Side-chain replacements in a minibinder against a bacterial acetyl-CoA hydrolase/transferase

A lysine projected from a target loop, placing a positive charge beside a stretch of largely hydrophobic strands. The target was a bacterial acetyl-CoA hydrolase/transferase C-terminal domain-containing protein, and its partner was a 92-residue minibinder. Every effect came from comparing predicted interfaces, so structures and outcomes alike were computed, not measured.

Target sequence: MGIIGINTALEFDLYGNVNSTHVGGTRMMNGIGGSGDFARNAHLAIFVTKSIAKAGAISSVVPMVSHVDHTEHDVDILVTEIGLADLRGLAPRERARVIIDNCVHPAYREALNDYFRRACAIGGHTPHVLRDALSWHLNLEETGRMLAI

Starting binder sequence: SRRRRGDRRTVRSNFDLEKPRDRTPEDVDDLARLLASIARHLHREFGRRGFTVRSRIRPDYEEFTARLRLDARREDGNEVIINVTLRLRPLN

The two are predicted to dock like this:
């Protein structure tokens, strides 16, 4: 085993892309621990975050991240207080399944399952409902919450 | 006789996670749970590669942190020490 990198994420998506620097995709926040260099060159790249933020108004796991600091090709493991998803060797649809099952806060799990189901019905190797992929970020900007509860 | 068959690597990481409005002992327990998931995974990864692994997680309810120390050592002299500290603080 070569190098192990452990870094924070602000959000990550169903396919393992990580945003570690930008709030809402438009504002940069201070990163922690030089995450870019460690993730790109790490033999085992681990990213950690809490599953929700802002008293539940934000899910750290989203259909699509608003900014990508680390692509899914550079991310091996995602961890929240809910659980851990090991993404190595998994196809995109398998990544989405394990991320939803293991890392998503219960309040958001059904919504992500619904998004993923609709995306898969459209098809593709890395399926999306592009019209809705960033809708949670838009909801947050407009209402203060990603999902109406 | 002395052997030159290994190296020692230390990984140190300090992370700040979003601080809840009112920090509670349960928030620290969440940090410890997150670290426990990492530790279990690393125990498997290193164990699969022939390392003997020891780890300890220490919550700190006064500082609102949790710290993982993991030491993986193999018979050939290779050693990896991993220290991770999670702390609650505002993101903005």
């Amino acid at each position: 085993m070569g190098i192990i990198g452990i870094n924070t994420a602000l959000e990550f998506d169903l396919y393992g892309n990580v945003n570690s620097t930008h709030v809402g995709g438009t504002r940069m926040m201070n990163g922690i621990g030089g995450s870019g260099d460690f993730a790109r060159n790490a033999h085992l790249a681990i990213f950690v975050t809490k599953s929700i933020a802002k008293a539940g108004a934000i899910s750290s796991v989203v259909p699509m991240v608003s900014h990508v600091d680390h692509t899914e090709h550079d991310v091996d493991i995602l961890v929240t207080e809910i659980g851990l998803a090991d993404l190595r060797g998994l196809a995109p649809r398998e990544r989405a399944r394990v991320i939803i099952d293991n890392c998503v806060h219960p309040a958001y799990r059904e919504a992500l399952n619904d998004y993923f189901r609709r995306a898969c019905a459209i098809g593709g190797h890395t399926p999306h409902v592009l019209r809705d992929a960033l809708s949670w970020h838009l909801n947050l900007e407009e209402t203060g919450r990603m999902l109406a509860i | 006789s002395r052997r030159r068959r290994g190296d020692r690597r230390t990984v140190r990481s300090n992370f700040d996670l979003e601080k809840p409005r009112d920090r509670t002992p349960e928030d620290v327990d969440d940090l410890a749970r997150l670290l426990a998931s990492i530790a279990r995974h690393l125990h498997r990864e290193f164990g699969r590669r022939g390392f003997t692994v020891r780890s300890r997680i220490r919550p700190d309810y006064e500082e609102f942190t949790a710290r993982l120390r993991l030491d993986a050592r193999r018979e050939d002299g290779n050693e990896v020490i991993i220290n991770v500290t999670l702390r609650l603080r505002p993101l903005n």

That lysine, target Lys50, formed a salt bridge with Asp30 in the binder's first helix, while Phe15 in the binder's first strand lay against target Ile6, Asn7 and Thr8. Each variant was made from the best binder so far, called the parent sequence, and compared with it.

In the modelled complex, the Leu34Tyr variant bound far less favorably than the parent sequence. Leu34, in the binder's first helix, had rested against target Val48, Val79 and Thr80. With tyrosine, no reliable complex was predicted, perhaps because the large, rigid ring could not fit there.

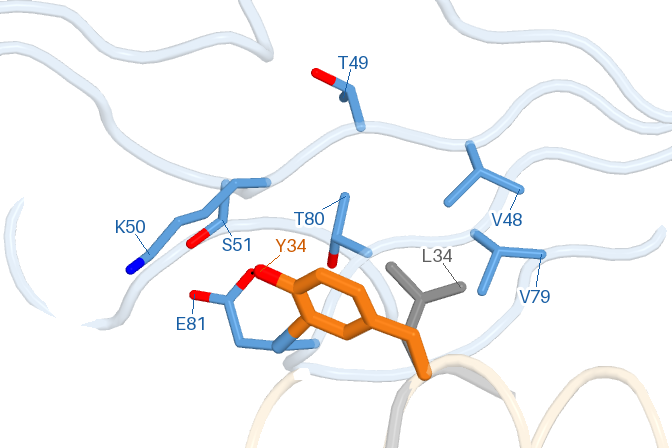
Leu34Tyr, with the old side chain gray, the new one orange, and target residues including Val48, Val79 and Thr80 blue. Only one of the repeated predictions is pictured each time, with dashes for its possible hydrogen bonds; the text counts only contacts that most of the models share.

Given Asn14Ala, the variant was expected to roughly equal the parent sequence in binding. Although the binder shifted, neither side chain at this first-strand position touched the target consistently, suggesting that the amide contributed little. The replacement was not kept.

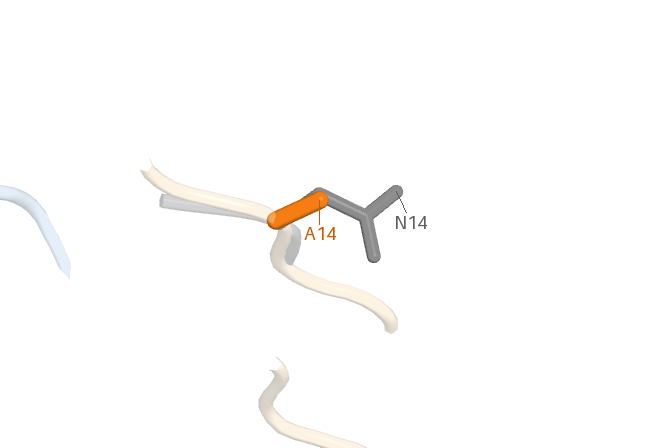
Asn14Ala, with no target residue near enough to be drawn.

Ser37Leu + Phe46Leu was probably indistinguishable from the parent sequence in predicted affinity. In a shifted complex, binder position 37 exchanged target Leu84 for Val79 and Gly83, while position 46, farther along the helix, lost target Met1. The effects may have cancelled or may both have been small, and neither replacement was retained.

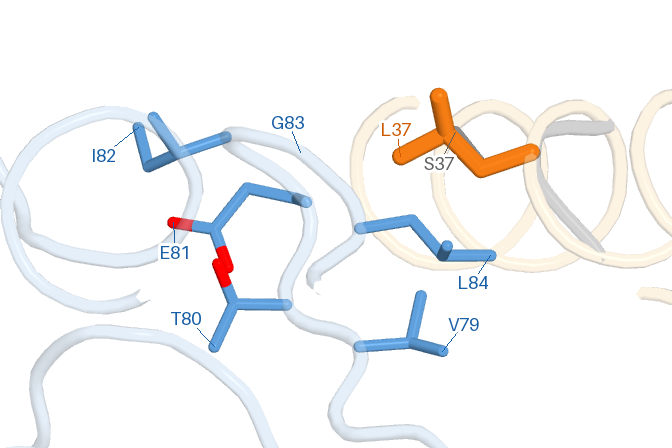
Ser37Leu beside target Val79, Gly83 and Leu84.

For Leu34Phe, the prediction was much weaker binding than the parent sequence. The leucine's packing against target Val48, Val79 and Thr80 gave way to an uncertain placement of the binder. Since phenylalanine lacks tyrosine's hydroxyl, aromatic bulk was the likelier problem in both variants.

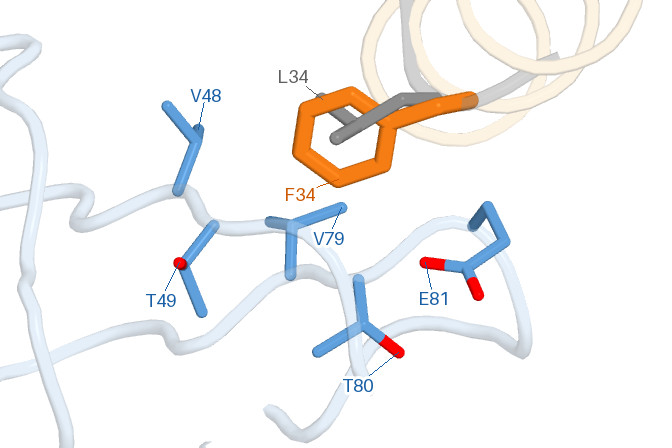
Leu34Phe laid onto the parent's pose, near target Val48, Val79 and Thr80.

In the computed complex, Leu88Tyr bound far less favorably than the parent sequence. Leu88, in the binder's fourth strand, had only grazed target Lys50, yet the variant could not be placed reliably. So slight a contact did not explain the loss.

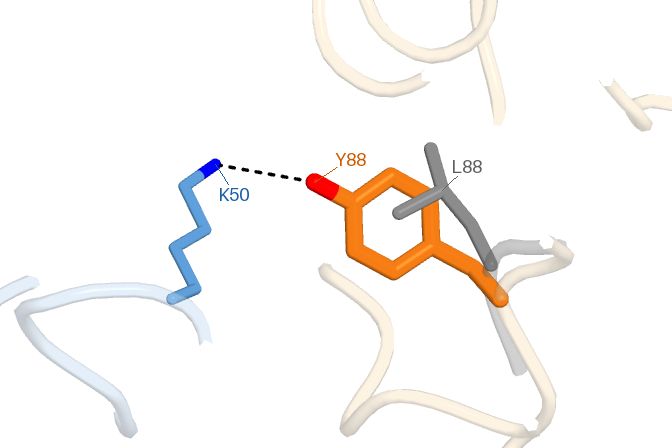
Leu88Tyr beside target Lys50.

Given Asp27Ser, the variant was expected to surpass the parent sequence in binding. Asp27, in the binder's first helix, had lacked a steady partner, whereas serine formed a hydrogen bond with target Lys50. The binder also moved, bringing its Leu17 against target Ile6 and Asn7 and its Lys19 into a hydrogen bond with target Thr49. The small, neutral hydroxyl group may have allowed a seating that engaged more of the first strand. This variant became the parent sequence.

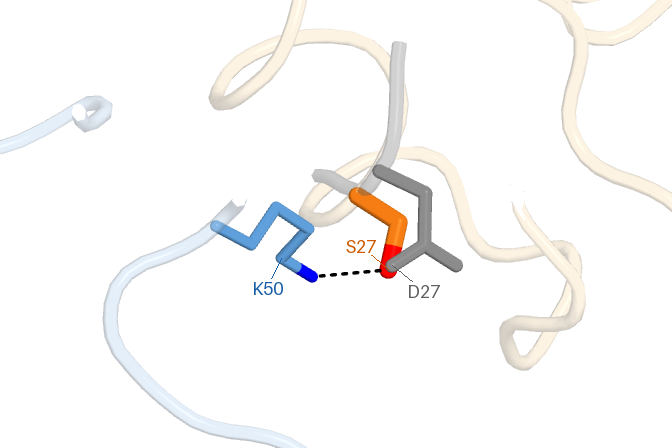
Asp27Ser beside target Lys50, with the old binder laid onto the new pose.

Phe15Gln + Phe46Met + Asn78Ala was predicted to be far looser than the parent sequence. Binder Phe15 had covered target Gly5, Ile6 and Met28, binder Phe46 had met target Ile4, and binder Asn78 had brushed target Ser35. No dependable arrangement remained. Loss of aromatic packing was a plausible cause, although no single replacement could be blamed.

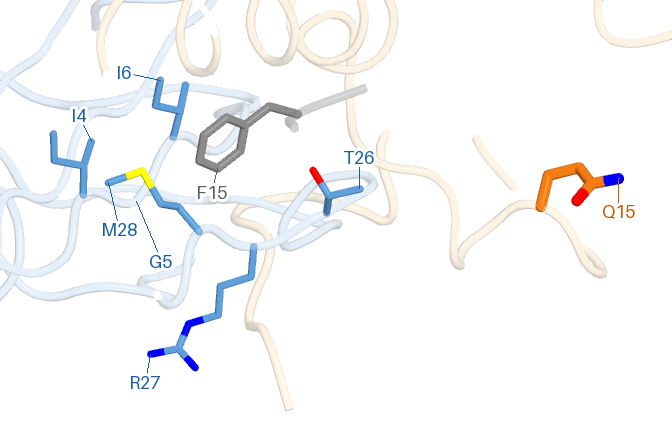
Phe15Gln laid onto the parent's pose, near target Gly5, Ile6 and Met28.

With His41Asp + Asn78Leu, predicted binding was much worse than for the parent sequence. His41, in the binder's first helix, had lain against target Ile77, Leu84 and Asp86, and the variant found no convincing position. Aspartate would have put a negative charge beside hydrophobic side chains and another carboxylate. That probably hurt, though the fourth-strand replacement at binder position 78 may have contributed.

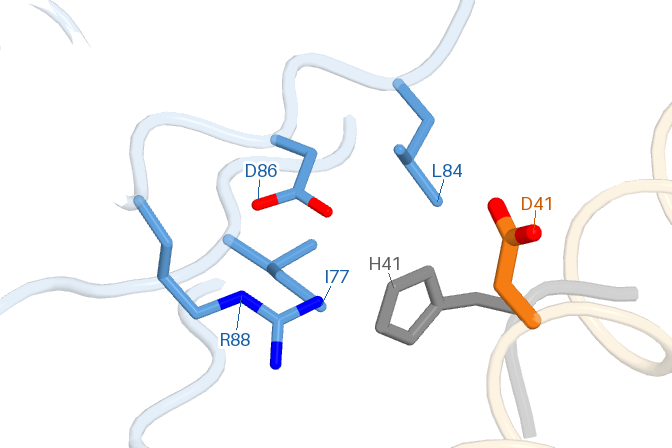
His41Asp among target Ile77, Leu84, Asp86 and Arg88.

When modelled with the target, Val11Met + Arg49Gln bound far less favorably than the parent sequence. Binder Val11, in the first strand, had skimmed target Asn30 and Gly31, while methionine reached target Ile4 and Ile6. Binder position 49 traded packing against target Arg40 for a faint touch on Met1. The shifted binder lost the contacts its Leu17 and Lys19 had gained, and that lysine approached the like charge of target Lys54. These costs apparently outweighed the new packing.

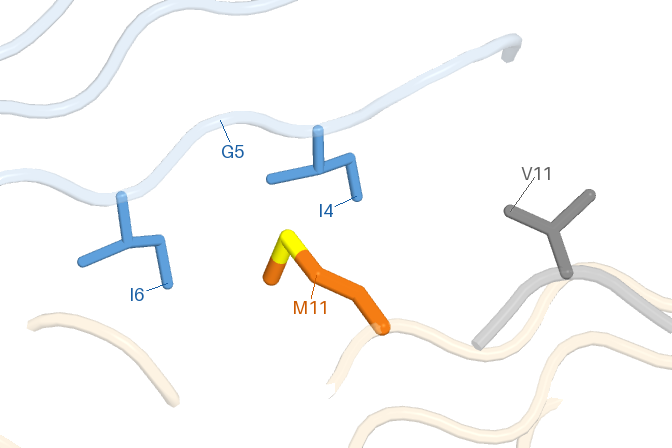
Val11Met near target Ile4, Gly5 and Ile6, with the old binder laid onto the new pose.

Given Leu34Ser, the variant was expected to fall far short of the parent sequence in binding. The leucine had contacted target Val48, Thr49, Val79 and Thr80, and with serine the complex became uncertain. In this parent, the smaller, polar side chain apparently could not make up for the lost packing.

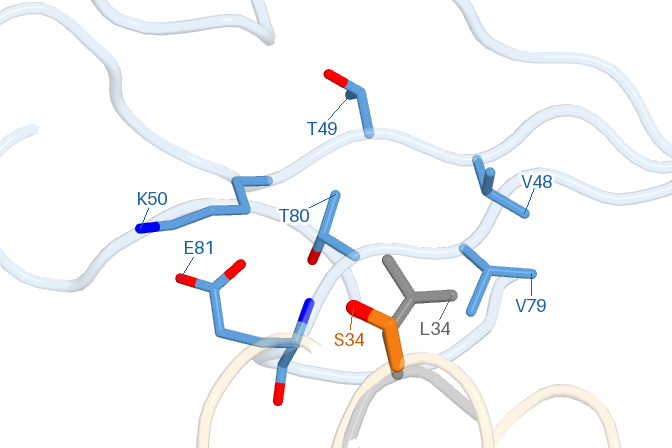
Leu34Ser laid onto the parent's pose, near target Val48, Thr49, Val79 and Thr80.

Val11Ile + His41Phe + Leu91Tyr was predicted to be far tighter than the parent sequence. As the binder shifted, its Phe41 kept the histidine's contacts with target Ile77 and Leu84, left Asp86, and added Leu44 and Arg88. A nonpolar ring suits such aliphatic neighbors and can also lie against an arginine. Binder Ile11 and the loop residue Tyr91 had no steady partners, so Phe41 offered the clearest explanation, but it was not tested alone. All three replacements were carried forward.

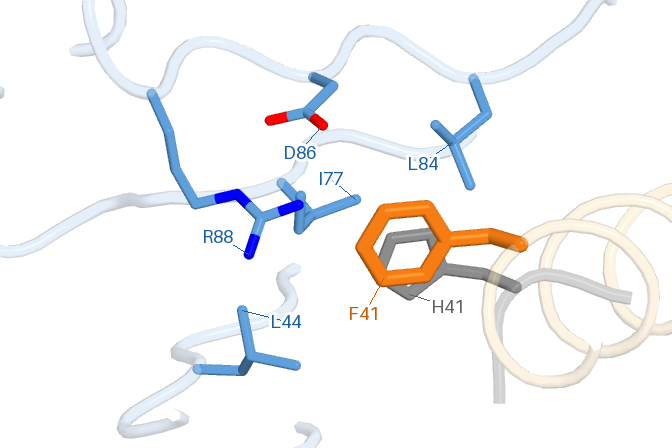
His41Phe among target Leu44, Ile77, Leu84 and Arg88.

For Phe15Val + Leu17Met + Arg49Gln, computed binding was about the same as for the parent sequence. Binder position 15 moved from target Gly5 and Ile6 to Ile6 and Thr8, and position 17 left that target strand for Val48 and Thr49. Binder position 49, previously unengaged, gained a hydrogen bond to target Asn41. The repositioned binder also formed a salt bridge from its Arg74 to target Asp37 and set its Val84 against target Ile6, but its Phe46 lost target Ile4. Gains and losses seemed to balance, and the parent was retained.

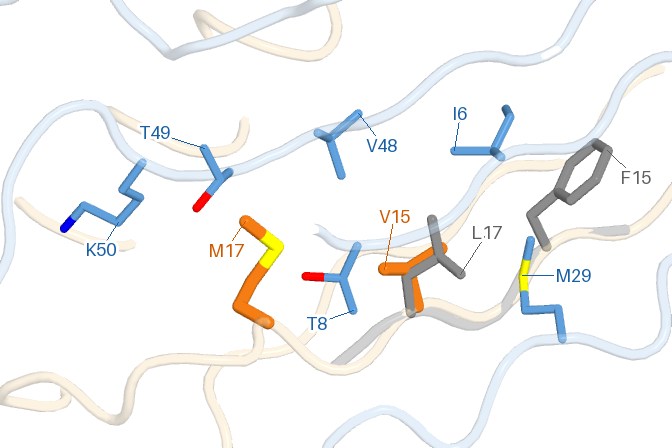
Phe15Val + Leu17Met near target Ile6, Thr8, Val48 and Thr49, with the old binder laid onto the new pose.

In the modelled complex, Lys19Ile + Leu34Ser bound more favorably than the parent sequence. Binder position 19 exchanged a hydrogen bond to target Thr49 for packing against Thr8. Serine gave up the leucine's hydrophobic contacts but hydrogen-bonded to the backbone of target Thr80 and Glu81. The binder resettled, with its Arg21 bonding to target Ser60, its Arg33 meeting target Glu81 and its Ile38 meeting target Ile46. Because Leu34Ser alone had been so damaging earlier, serine probably depended on Ile19, the three intervening replacements, or both. This variant became the parent sequence.

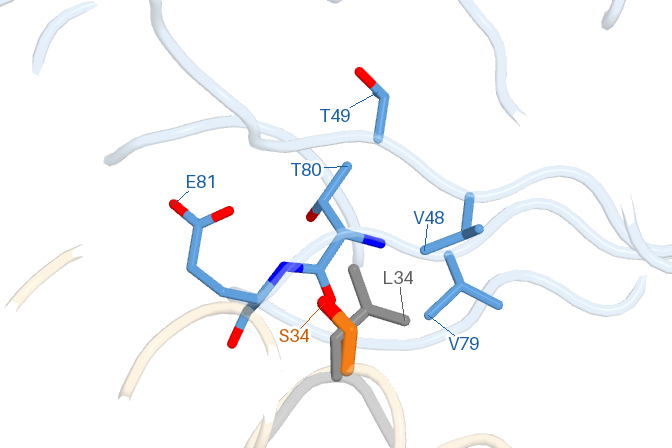
Leu34Ser beside target Val79, Thr80 and Glu81.

Given Ile82Val, the variant was expected to match the parent sequence in binding. Either side chain at this fourth-strand position only brushed target Ile4, so trimming a methyl group presumably mattered little. Isoleucine stayed.

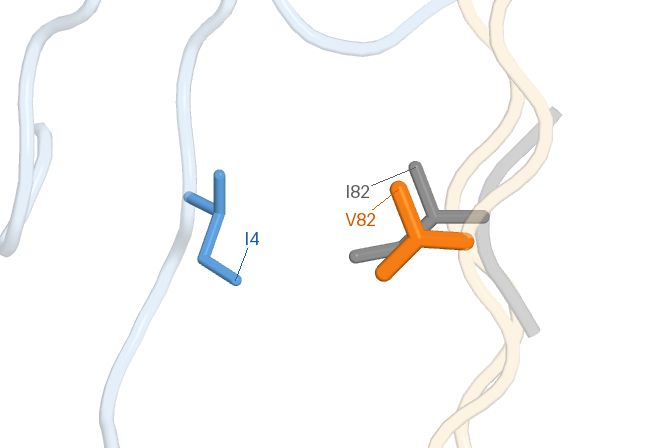
Ile82Val beside target Ile4.

Arg21Ile + Asp30Trp was probably looser than the parent sequence, according to the prediction. From a binder loop, Arg21 had hydrogen-bonded to target Thr49 and Ser60 and to the backbone of Lys50 and Ile52. Isoleucine, whose side chain cannot form such bonds, merely rested against target Lys50. Binder Trp30 still touched target Lys50 and Glu81 but lacked the salt bridge, and a shift cost binder Ser34 its bond to target Thr80. The lost polar contacts likely explained the decline, though each replacement's share was unresolved.

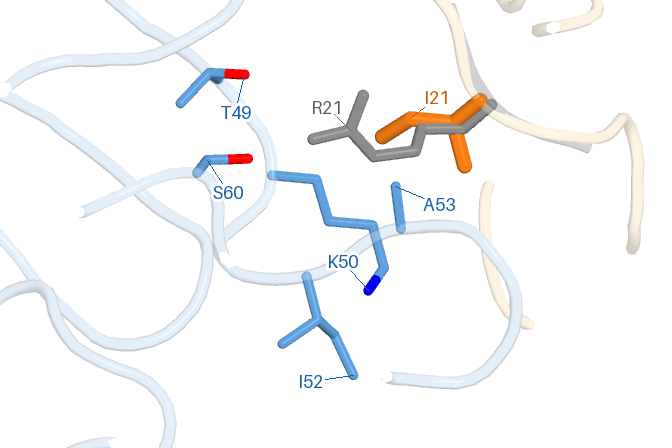
Arg21Ile near target Thr49, Lys50, Ile52 and Ser60.

With Ser13Arg + Tyr91Ser, predicted binding stayed close to that of the parent sequence. Binder position 13, previously free of steady contacts, just reached target Ile3 and Ile4, while position 91 exchanged target Val23 for Met29. These contacts appeared peripheral, and neither replacement was kept.

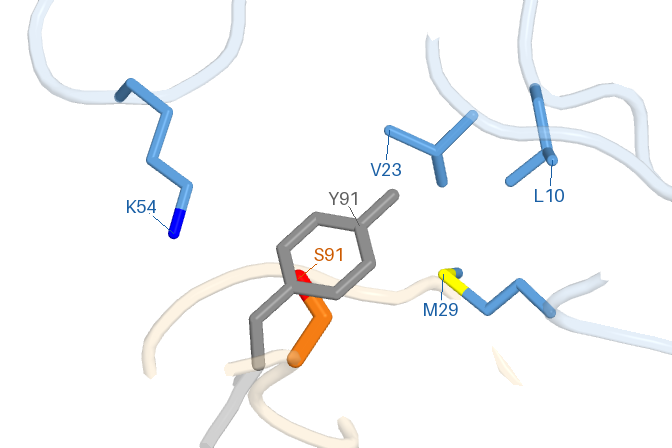
Tyr91Ser near target Val23 and Met29.

In the computed complex, Ser34Gly + Phe41Val + Glu45Ala bound far less favorably than the parent sequence. The binder's first helix lost the hydroxyl that bonded to the target backbone, the ring that covered target Leu44, Ile77 and Leu84, and the salt bridge to target Arg88. No trustworthy placement emerged. Any of these losses could have mattered, as could glycine's tendency to destabilize helices.

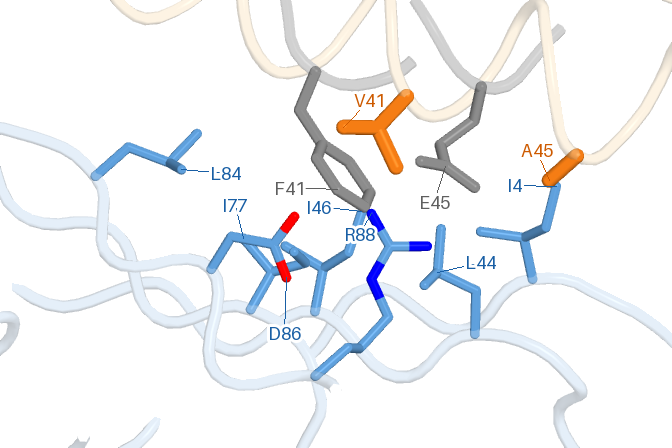
Phe41Val + Glu45Ala near target Leu44, Ile77, Leu84 and Arg88.

Given Ile11Pro + Ser13Arg + Glu18Lys, the variant was expected to bind about as well as the parent sequence. Along the binder's first strand, position 11 remained without a steady partner and position 18 still grazed target Thr8. Binder Arg13 gained a hydrogen bond to the backbone of target Gly2, and binder Arg21 added packing against target Ile52. These additions brought no evident benefit, and the parent was retained.

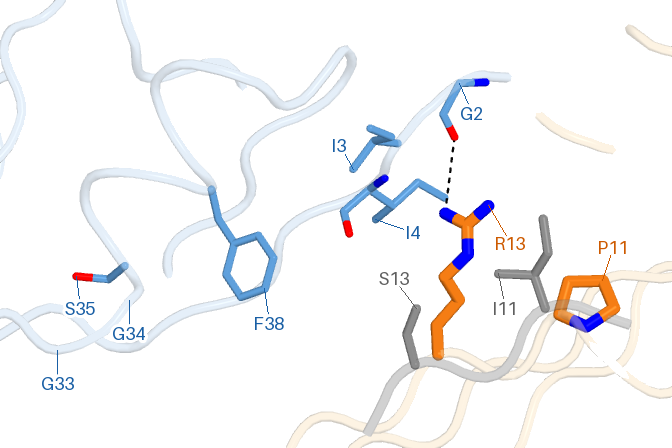
Ser13Arg + Ile11Pro near target Gly2, Ile3 and Ile4.

The best design overall therefore carried Val11Ile + Lys19Ile + Asp27Ser + Leu34Ser + His41Phe + Leu91Tyr. It was predicted to bind far better than the starting binder, with a confidently modelled interface.

Final binder sequence: SRRRRGDRRTIRSNFDLEIPRDRTPESVDDLARSLASIARFLHREFGRRGFTVRSRIRPDYEEFTARLRLDARREDGNEVIINVTLRLRPYN

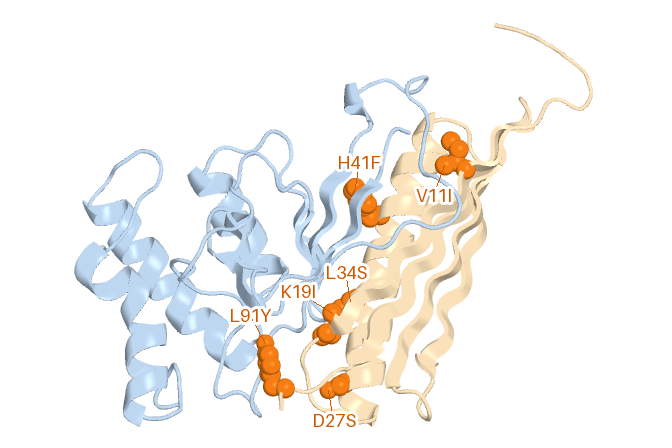
The whole final complex, with the target pale blue, the binder pale orange, and side chains that differ from the start as orange spheres.

Taken together, the predictions favored a binder helix that was hydrophobic toward the target's strands and polar toward its loops. Phenylalanine at binder position 41 covered target Leu44, Ile77 and Leu84, and isoleucine at 38 covered target Ile46 and Val79. Acidic side chains at binder positions 30 and 45 paired with target Lys50 and Arg88, and serine was preferred to aspartate at 27. Outside the helix, the favored binder laid nonpolar residues at 15, 17 and 19 along target Gly5 to Thr8, and used arginine at 21 to hydrogen-bond with the loop around target Lys50.

Binder position 34 depended on context: leucine was preferred in the earlier parents, and serine succeeded only in the design that also carried Ile19 and Phe41. The predictions disfavored aromatic rings at 34 and tyrosine at 88 where these were tried, along with combinations that made 15 polar, put aspartate or valine at 41, or removed the charges at 21 and 30. Extra contacts from binder positions 11, 13 and 49 came with no predicted advantage.